User: This nanobody is a design against the phage gp6-like head-tail connector protein from Snodgrassella alvi. Each chain is numbered sequentially, with no antibody scheme.

Target: MSIVALSEVKQHLRYDDSESDVILELYINAAEAFIKKYLNQTDVDLSNIAIKQAALLLIGHWDADRNGGSSELPNGQHLPSAVLALLEPFRMPLVV

Starting design: QVQLVESGGGLVRTGGSLRLSCAASGSTSSILLAKWYRQAPGLQREWIATILDGDIVDYASSVEGRFTGSRENEETVYLYLNNLEPEDTAVYYCEVIFENPIGAYWGQGTQVTVSS

Computed backbone of the complex, before any changes:
Amino acid sequence: MSIVALSEVKQHLRYDDSESDVILELYINAAEAFIKKYLNQTDVDLSNIAIKQAALLLIGHWDADRNGGSSELPNGQHLPSAVLALLEPFRMPLVV
Amino acid sequence: QVQLVESGGGLVRTGGSLRLSCAASGSTSSILLAKWYRQAPGLQREWIATILDGDIVDYASSVEGRFTGSRENEETVYLYLNNLEPEDTAVYYCEVIFENPIGAYWGQGTQVTVSS
């Protein structure tokens, strides 16, 4: 079961056709993989609203690049702060 | 620590081809997602391609059909540049998200120069 459905992503990003469906499905998979690794858990509760919202924001961040104009040359790119804030309560510390 | 290295740039004639690579140096790293950008002198950075898991790549319209991105192993991402034109002259950068340590990283860039 995916972290978010394609229809949820399209509603969030306001797509009304299917031209981007394939790439959006791949962004869904990448967001799920990222979040699972970031939370450092093997079984993430994918139904949690905050986690689903973080996934939607992350996908939107990546989608904006593909359609975007230019950006400033970054020094040490960071992930969106809203995504990190939503995920932080669920993060398990890395066992070292 | 993780260090990204782009390579494969150089001087090439119009119509020529190059292969750029982006590789991690460090103990071990797996690439979750990679992007290629370029920046010509005096212009803003332009997104070129996003390479996701497997062989699926999303391309900017300016390079579609001429550039091919690929992940041939877990540690290296490639960008094949074909039918190069002088307008493709730029410094090419990769940005990757690694699985261990989780995070986003940029390289220093590799210069591509296309002569007429």

How does it sit on the target?

Model: It has no reliably predicted placement. All structures and outcomes here are computed, and none is confirmed by experiment. Each mutant changes the binder and is compared with the incumbent, the best design so far.

User: Asp58 in CDR2 has no assignable partners as yet. Does p.Asp58Asn represent an improvement in predicted binding?

Model: No, a regression, so the starting design stays. The mutation removes a negative charge, but with neither design placed reliably, contacts cannot explain the result.

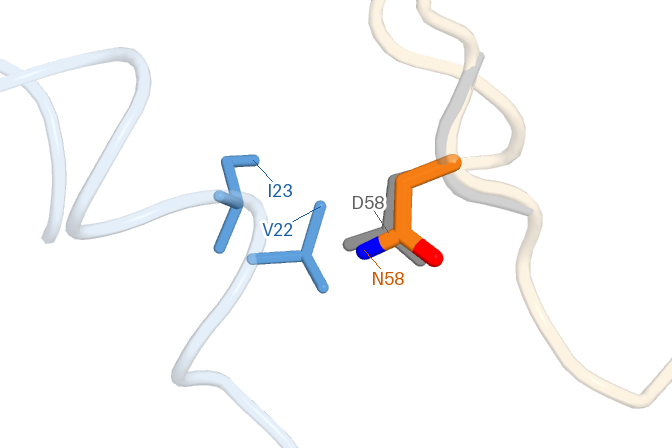
Overlay of p.Asp58Asn near target Val22 and Ile23, with the old side chain gray, the new one orange and target residues blue. Dashes in these pictures mark polar contacts in a single prediction; the text goes by what most predictions agree on, which may be fewer bonds.

User: Leu33 in CDR1 likewise lacks defined contacts. How does p.Leu33Phe alter modelled recognition of the target?

Model: Recognition improves greatly, making this the incumbent. A defined pose emerges, with Phe33 against the target's helical residues Tyr27, Ala30 and Trp62. Its broad, flat ring probably fills this aromatic patch better than leucine can, anchoring the binder.

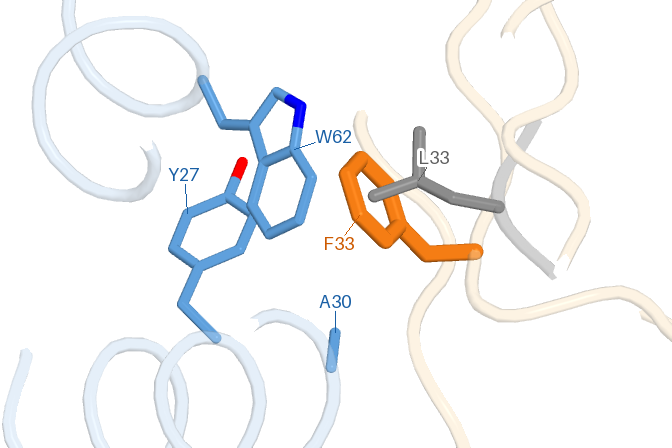
Close-up of p.Leu33Phe with target Tyr27, Ala30 and Trp62.

User: In CDR3, Glu99 rests on target Lys37, Gly103 grazes target Phe34, Gly76 and Gln77, and Tyr105 meets target Asn75 and Gly76. True or false: p.Glu99Val/p.Gly103Ala/p.Tyr105His strengthens predicted binding.

Model: False; it gets much weaker. Val99 contacts target Lys37 and Tyr38, and its backbone hydrogen-bonds to target Arg91, but Ala103 and His105 find no lasting partners. The binder shifts, moving Phe33 from target Tyr27 and Ala30 to Phe34 and Leu79. That displacement may be the cost, though no single mutation can be blamed.

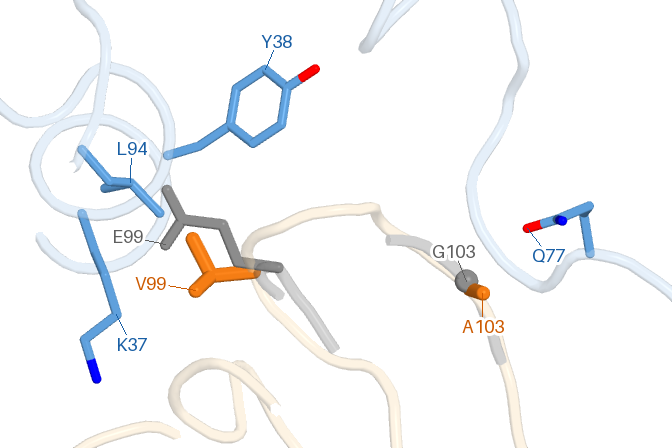
Overlay of p.Glu99Val/p.Gly103Ala with target Lys37, Tyr38, Gln77 and Leu94.

User: Leu32 in CDR1 lies against target Ala30 and Phe34. Is p.Leu32Asp predicted to bind better?

Model: No, far worse, and the pose becomes uncertain. Aspartate is shorter and charged, so it probably covers this nonpolar surface poorly and is costly to pull out of water.

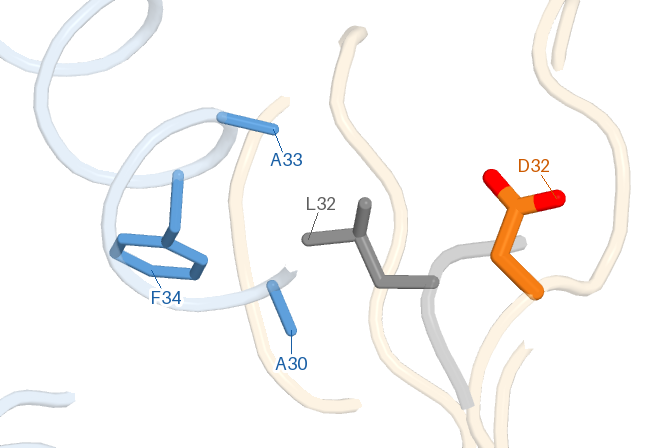
Overlay of p.Leu32Asp with target Ala30, Ala33 and Phe34.

User: Leu52 in CDR2 covers target Ile23, Leu26 and Tyr27. In CDR3, Ile97 contacts target Phe34 and Asn100 brushes target Lys37. How does p.Leu52Val/p.Ile97Phe/p.Asn100Tyr alter predicted recognition?

Model: It worsens sharply, leaving no dependable pose. Valine may underfill its patch, or the new rings may crowd CDR3; the combination cannot separate these possibilities.

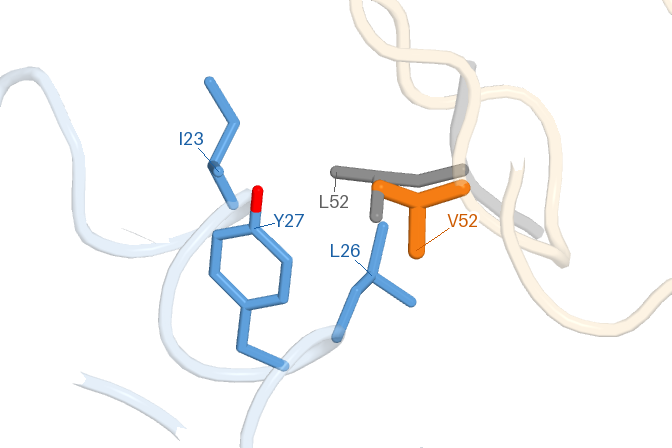
Overlay of p.Leu52Val with target Ile23, Leu26 and Tyr27.

User: Return to Leu32, on target Ala30 and Phe34. True or false: p.Leu32Ile strengthens modelled binding.

Model: False; it weakens greatly. Ile32 keeps both partners, but the binder's Glu99 loses target Lys37 and its Ile102 loses target Gln77. Isoleucine branches closer to the backbone, which may disturb neighbouring CDR3. Shape seems to matter here as well as hydrophobicity.

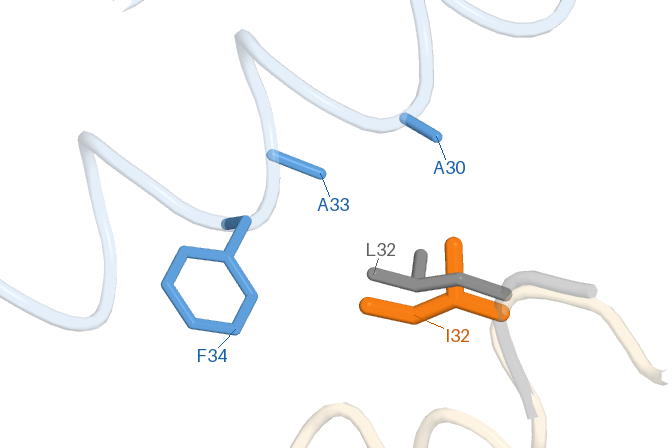
Close-up of p.Leu32Ile with target Ala30, Ala33 and Phe34.

User: Leu52 sits on target Ile23, Leu26 and Tyr27. Does p.Leu52Phe improve predicted binding?

Model: Yes, an improvement, and it joins Phe33 in the incumbent. Phe52 keeps the same partners, although the binder's Leu32 slips off target Ala30. The larger ring plausibly covers this hydrophobic helix face more fully.

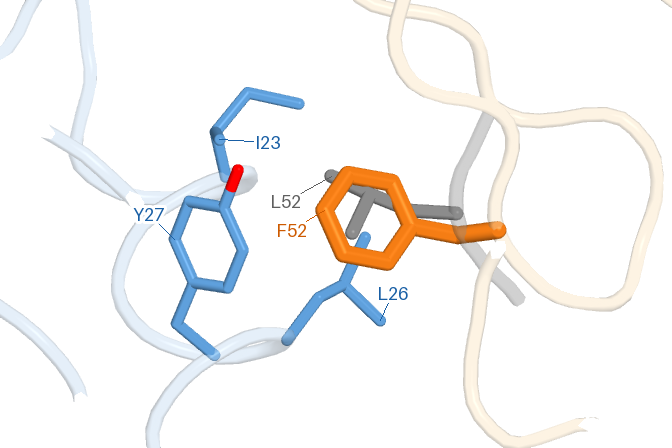
Close-up of p.Leu52Phe with target Ile23, Leu26 and Tyr27.

User: Thr50 in CDR2 grazes target Tyr27, Ile97 leans on target Phe34, and Gly103 skims target Phe34 and Gln77. What does p.Thr50Ser/p.Ile97Val/p.Gly103Tyr do to computed recognition?

Model: Recognition worsens substantially. The smaller Ser50 and Val97 hold no stable contacts, while Tyr103 reaches target Asn75 and Gly76. The binder moves: Phe33 leaves target Tyr27 and Ala30, and its Lys35 loses a hydrogen bond to the backbone of target Trp62. The new contacts apparently cannot repay those losses.

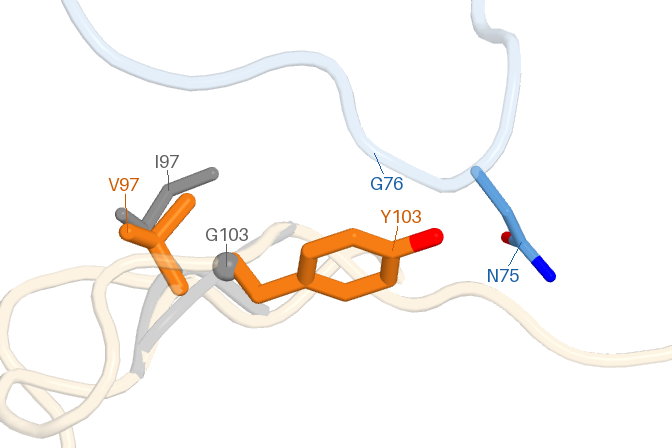
Overlay of p.Ile97Val/p.Gly103Tyr with target Asn75 and Gly76.

User: Gly103 still lightly touches target Phe34 and Gln77. True or false: p.Gly103Arg strengthens predicted binding.

Model: False; it gets much weaker. Arg103 finds no consistent partner and the pose moves. Phe33 again leaves target Tyr27 and Ala30, while Lys35 trades the backbone of target Trp62 for His61. With its present neighbours, this position may need glycine's flexibility or small size.

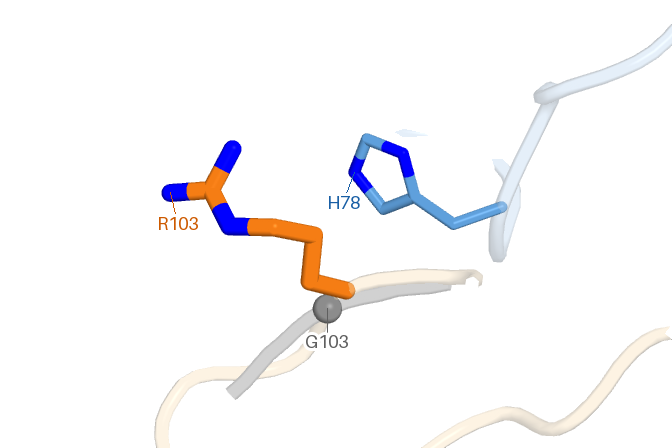
Overlay of p.Gly103Arg with target His78.

User: Thr50, Tyr59 in CDR2 and Phe98 in CDR3 only brush target Tyr27, Arg66 and Phe34, respectively. Is p.Thr50Ala/p.Tyr59Phe/p.Phe98Thr a predicted improvement?

Model: No, a large regression, with no trustworthy placement. Such light contacts hardly explain it; one or more of these residues may support the binder's own loops.

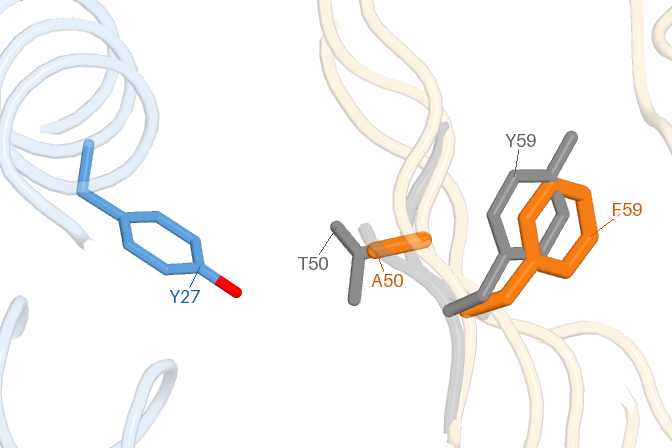
Overlay of p.Thr50Ala/p.Tyr59Phe with target Tyr27.

User: Ile102 in CDR3 nestles against target Phe34, Lys37 and Tyr38. How does p.Ile102Pro alter modelled recognition?

Model: Recognition is essentially unchanged, so the incumbent stays. Pro102 keeps those partners, and its backbone hydrogen-bonds to target Gln77. The binder's Leu32, Ile97 and Glu99 gain target Ala30, Trp62 and Ala33, respectively, without clear benefit. Proline's nonpolar ring seems an adequate substitute.

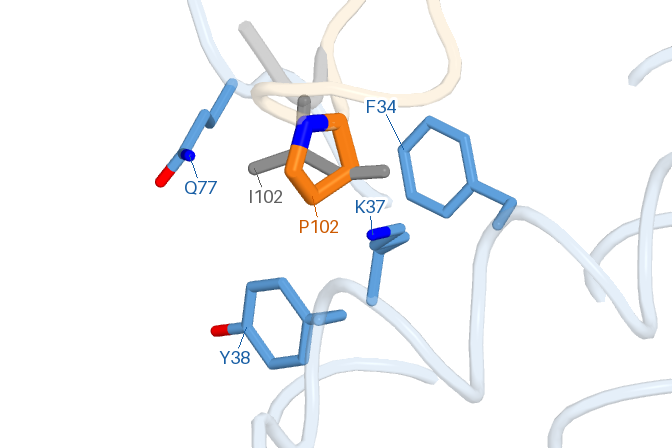
Close-up of p.Ile102Pro with target Phe34, Lys37, Tyr38 and Gln77.

User: Ile102 and Gly103 have the contacts just described, and Ala104 skims target Gly76, Gln77 and His78. True or false: p.Ile102Pro/p.Gly103Arg/p.Ala104Ser strengthens predicted binding.

Model: True, binding is predicted to improve, and all three enter the incumbent. Pro102 holds target Phe34, Lys37 and Tyr38, Arg103 grazes Phe34, and Ser104 has no regular partner. The binder's Leu32 regains target Ala30 and its Glu99 gains Ala33. Alone, proline is neutral and arginine harmful, so the gain may come from a loop shape they adopt together, or depend on serine, which is untested alone.

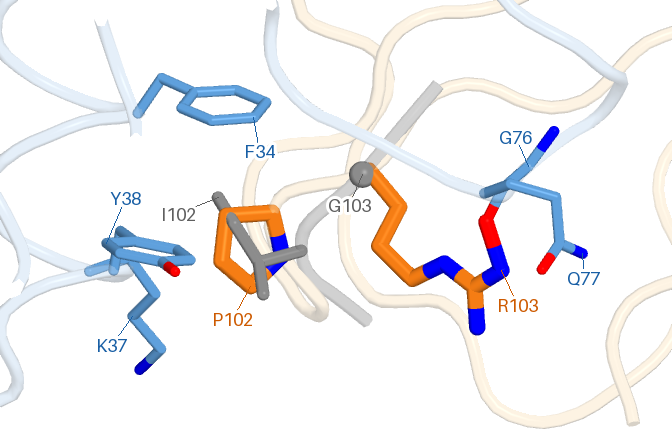
Close-up of p.Ile102Pro/p.Gly103Arg with target Phe34, Lys37, Tyr38, Gly76 and Gln77.

User: Ser104 makes no persistent contact with the target. Does p.Ser104Arg improve computed binding?

Model: No, it is a steep regression. Arg104 reaches target Leu73 and forms a backbone-to-backbone hydrogen bond with target Gly76. These additions do not account for the decline; perhaps a large side chain strains this stretch of CDR3.

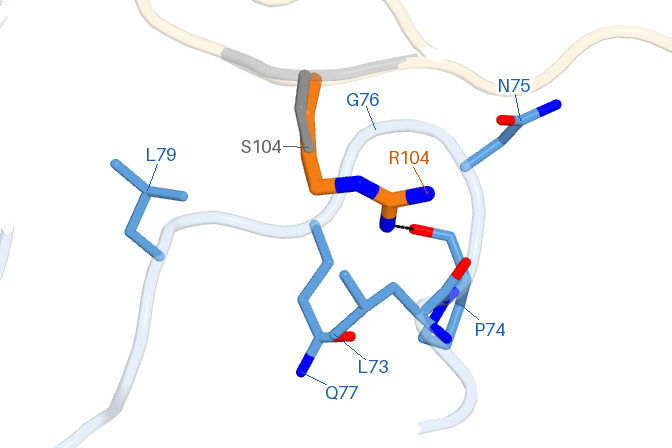
Close-up of p.Ser104Arg with target residues Leu73 through Gln77, and Leu79.

User: Asp58 now contacts target Ile23 and forms a salt bridge with target Arg66. How does p.Asp58Tyr alter predicted recognition?

Model: It worsens markedly. Tyr58 lies on target Val22 and Ile23 and hydrogen-bonds to the backbone of Glu19, but the salt bridge is gone. The binder's Glu95 also comes near the like-charged target Asp65. Losing the charge pair is a likely cause, consistent with asparagine's earlier decline.

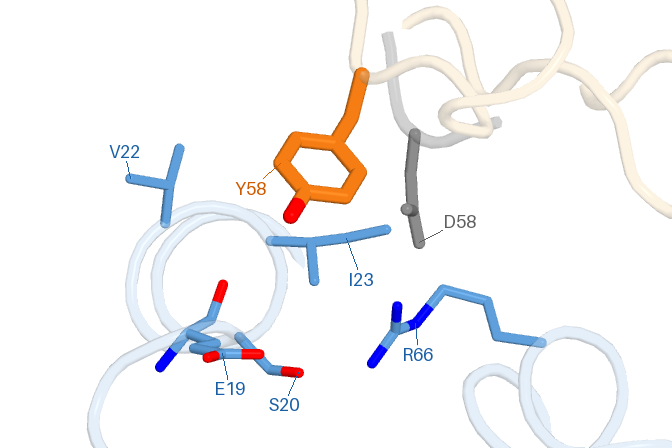
Close-up of p.Asp58Tyr with target Glu19, Ser20, Val22, Ile23 and Arg66.

User: Arg103 only grazes target Phe34. True or false: p.Arg103Ser strengthens modelled binding.

Model: False; it weakens greatly, and the placement becomes unreliable. So slight a contact cannot explain that. Arginine seems to matter within the Pro102 and Ser104 loop, though it hurts between isoleucine and alanine.

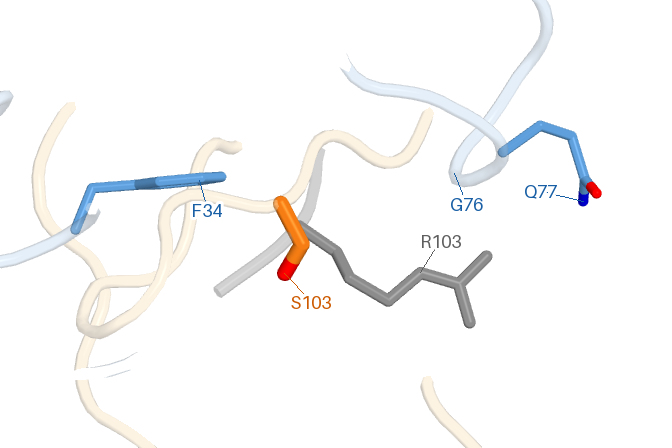
Overlay of p.Arg103Ser with target Phe34, Gly76 and Gln77.

User: Thr50 brushes target Tyr27, Ile97 rests on target Phe34, and Tyr105 now has no stable partner. Is p.Thr50Tyr/p.Ile97Arg/p.Tyr105Ile expected to bind better?

Model: No, much worse, with no credible pose. A charge beside target Phe34 or extra bulk beside Tyr27 could be responsible, but neither is isolated.

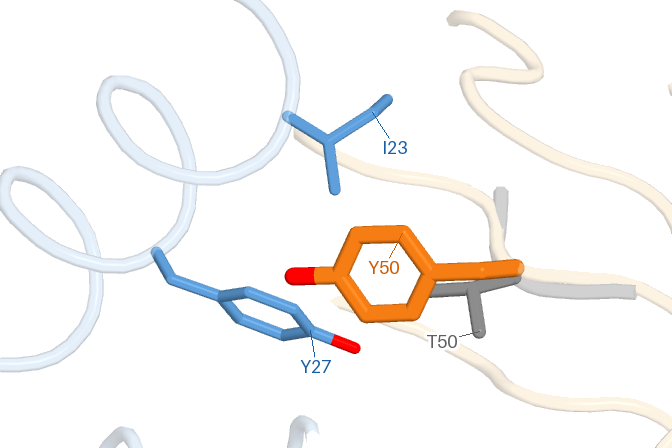
Overlay of p.Thr50Tyr with target Ile23 and Tyr27.

User: Thr50 skims target Tyr27, Pro102 meets target Phe34, Lys37 and Tyr38, and Ser104 lacks a steady partner. How does p.Thr50Trp/p.Pro102Trp/p.Ser104Asn alter predicted recognition?

Model: Recognition worsens greatly. Trp102 keeps proline's partners, and Asn104 hydrogen-bonds to the target backbone at Pro74, Gly76 and Gln77. Trp50 occupies target Tyr27, Ala30 and Trp62, while the binder shifts and Phe33 loses Tyr27 and Ala30. The two rings may compete for one patch, though the other mutations could contribute.

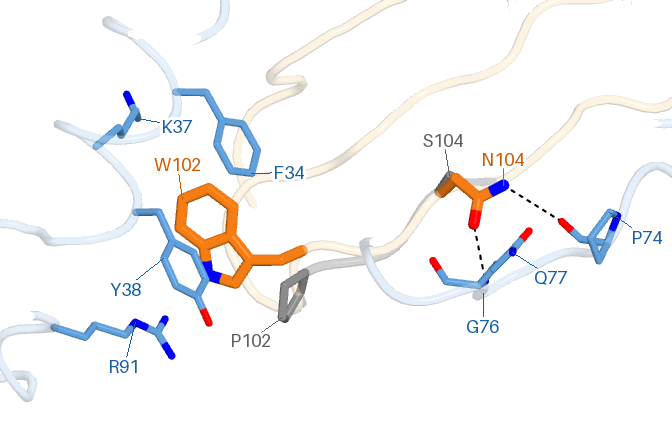
Overlay of p.Pro102Trp/p.Ser104Asn with target Phe34, Lys37, Tyr38, Pro74, Gly76, Gln77 and Arg91.

User: Glu99 lies against target Ala33. True or false: p.Glu99Met strengthens predicted binding.

Model: False; it gets far weaker, and the pose is no longer well defined. The contact alone does not explain this. Glutamate's charge may suit the nearby target Lys37, although no salt bridge is modelled.

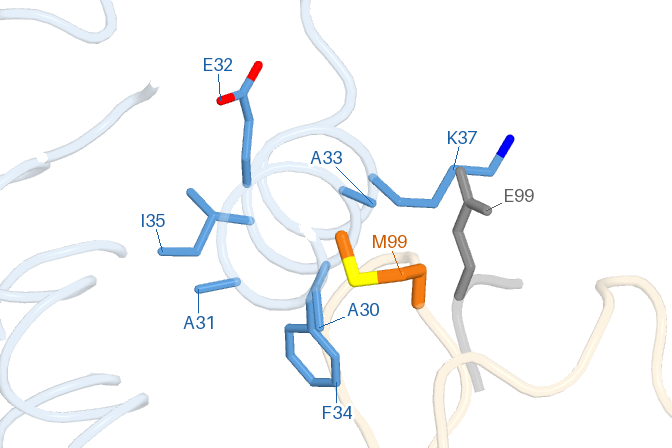
Overlay of p.Glu99Met with target residues Ala30 through Ile35, and Lys37.

User: Which design comes out best overall?

Model: The one carrying p.Leu33Phe/p.Leu52Phe/p.Ile102Pro/p.Gly103Arg/p.Ala104Ser. It has a confidently modelled interface and is predicted to bind far better than the start.

Final design: QVQLVESGGGLVRTGGSLRLSCAASGSTSSILFAKWYRQAPGLQREWIATIFDGDIVDYASSVEGRFTGSRENEETVYLYLNNLEPEDTAVYYCEVIFENPPRSYWGQGTQVTVSS

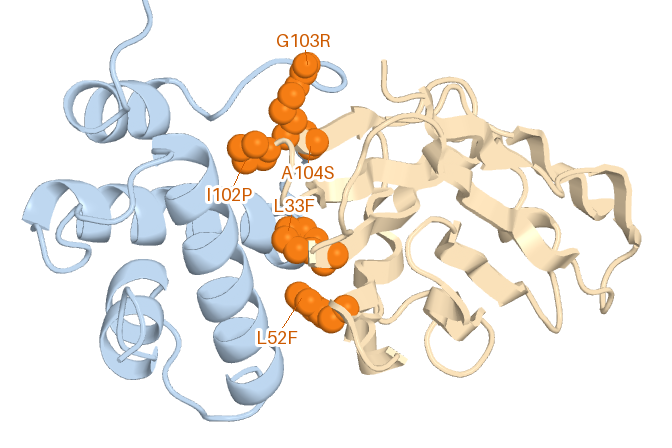
The whole final complex, with the target pale blue, the binder pale orange and side chains that differ from the start as orange spheres.

User: What does this target want from a binder?

Model: The predictions favor nonpolar coverage of its helices. That means phenylalanine at binder position 33 against target Tyr27, Ala30 and Trp62, phenylalanine at 52 against Ile23, Leu26 and Tyr27, and leucine at 32 against Ala30 and Phe34. In CDR3 they favor keeping Ile97 on target Phe34, Glu99 on Ala33, and Pro102, Arg103 and Ser104 as a unit, with proline against target Phe34, Lys37 and Tyr38.

They also favor complementary charge, with the binder's Asp58 paired to target Arg66. The binder's Lys35 forms a salt bridge with target Asp65, supported by framework Tyr37 and Trp47, though these three are untested by mutation.

The predictions argue against aspartate or isoleucine at 32, removing the charge at 58 or 99, and arginine at 104. Thr50 is safest kept, although it only changes in combinations. Above all, they disfavor gaining peripheral contacts while pulling Phe33 off target Tyr27 and Ala30.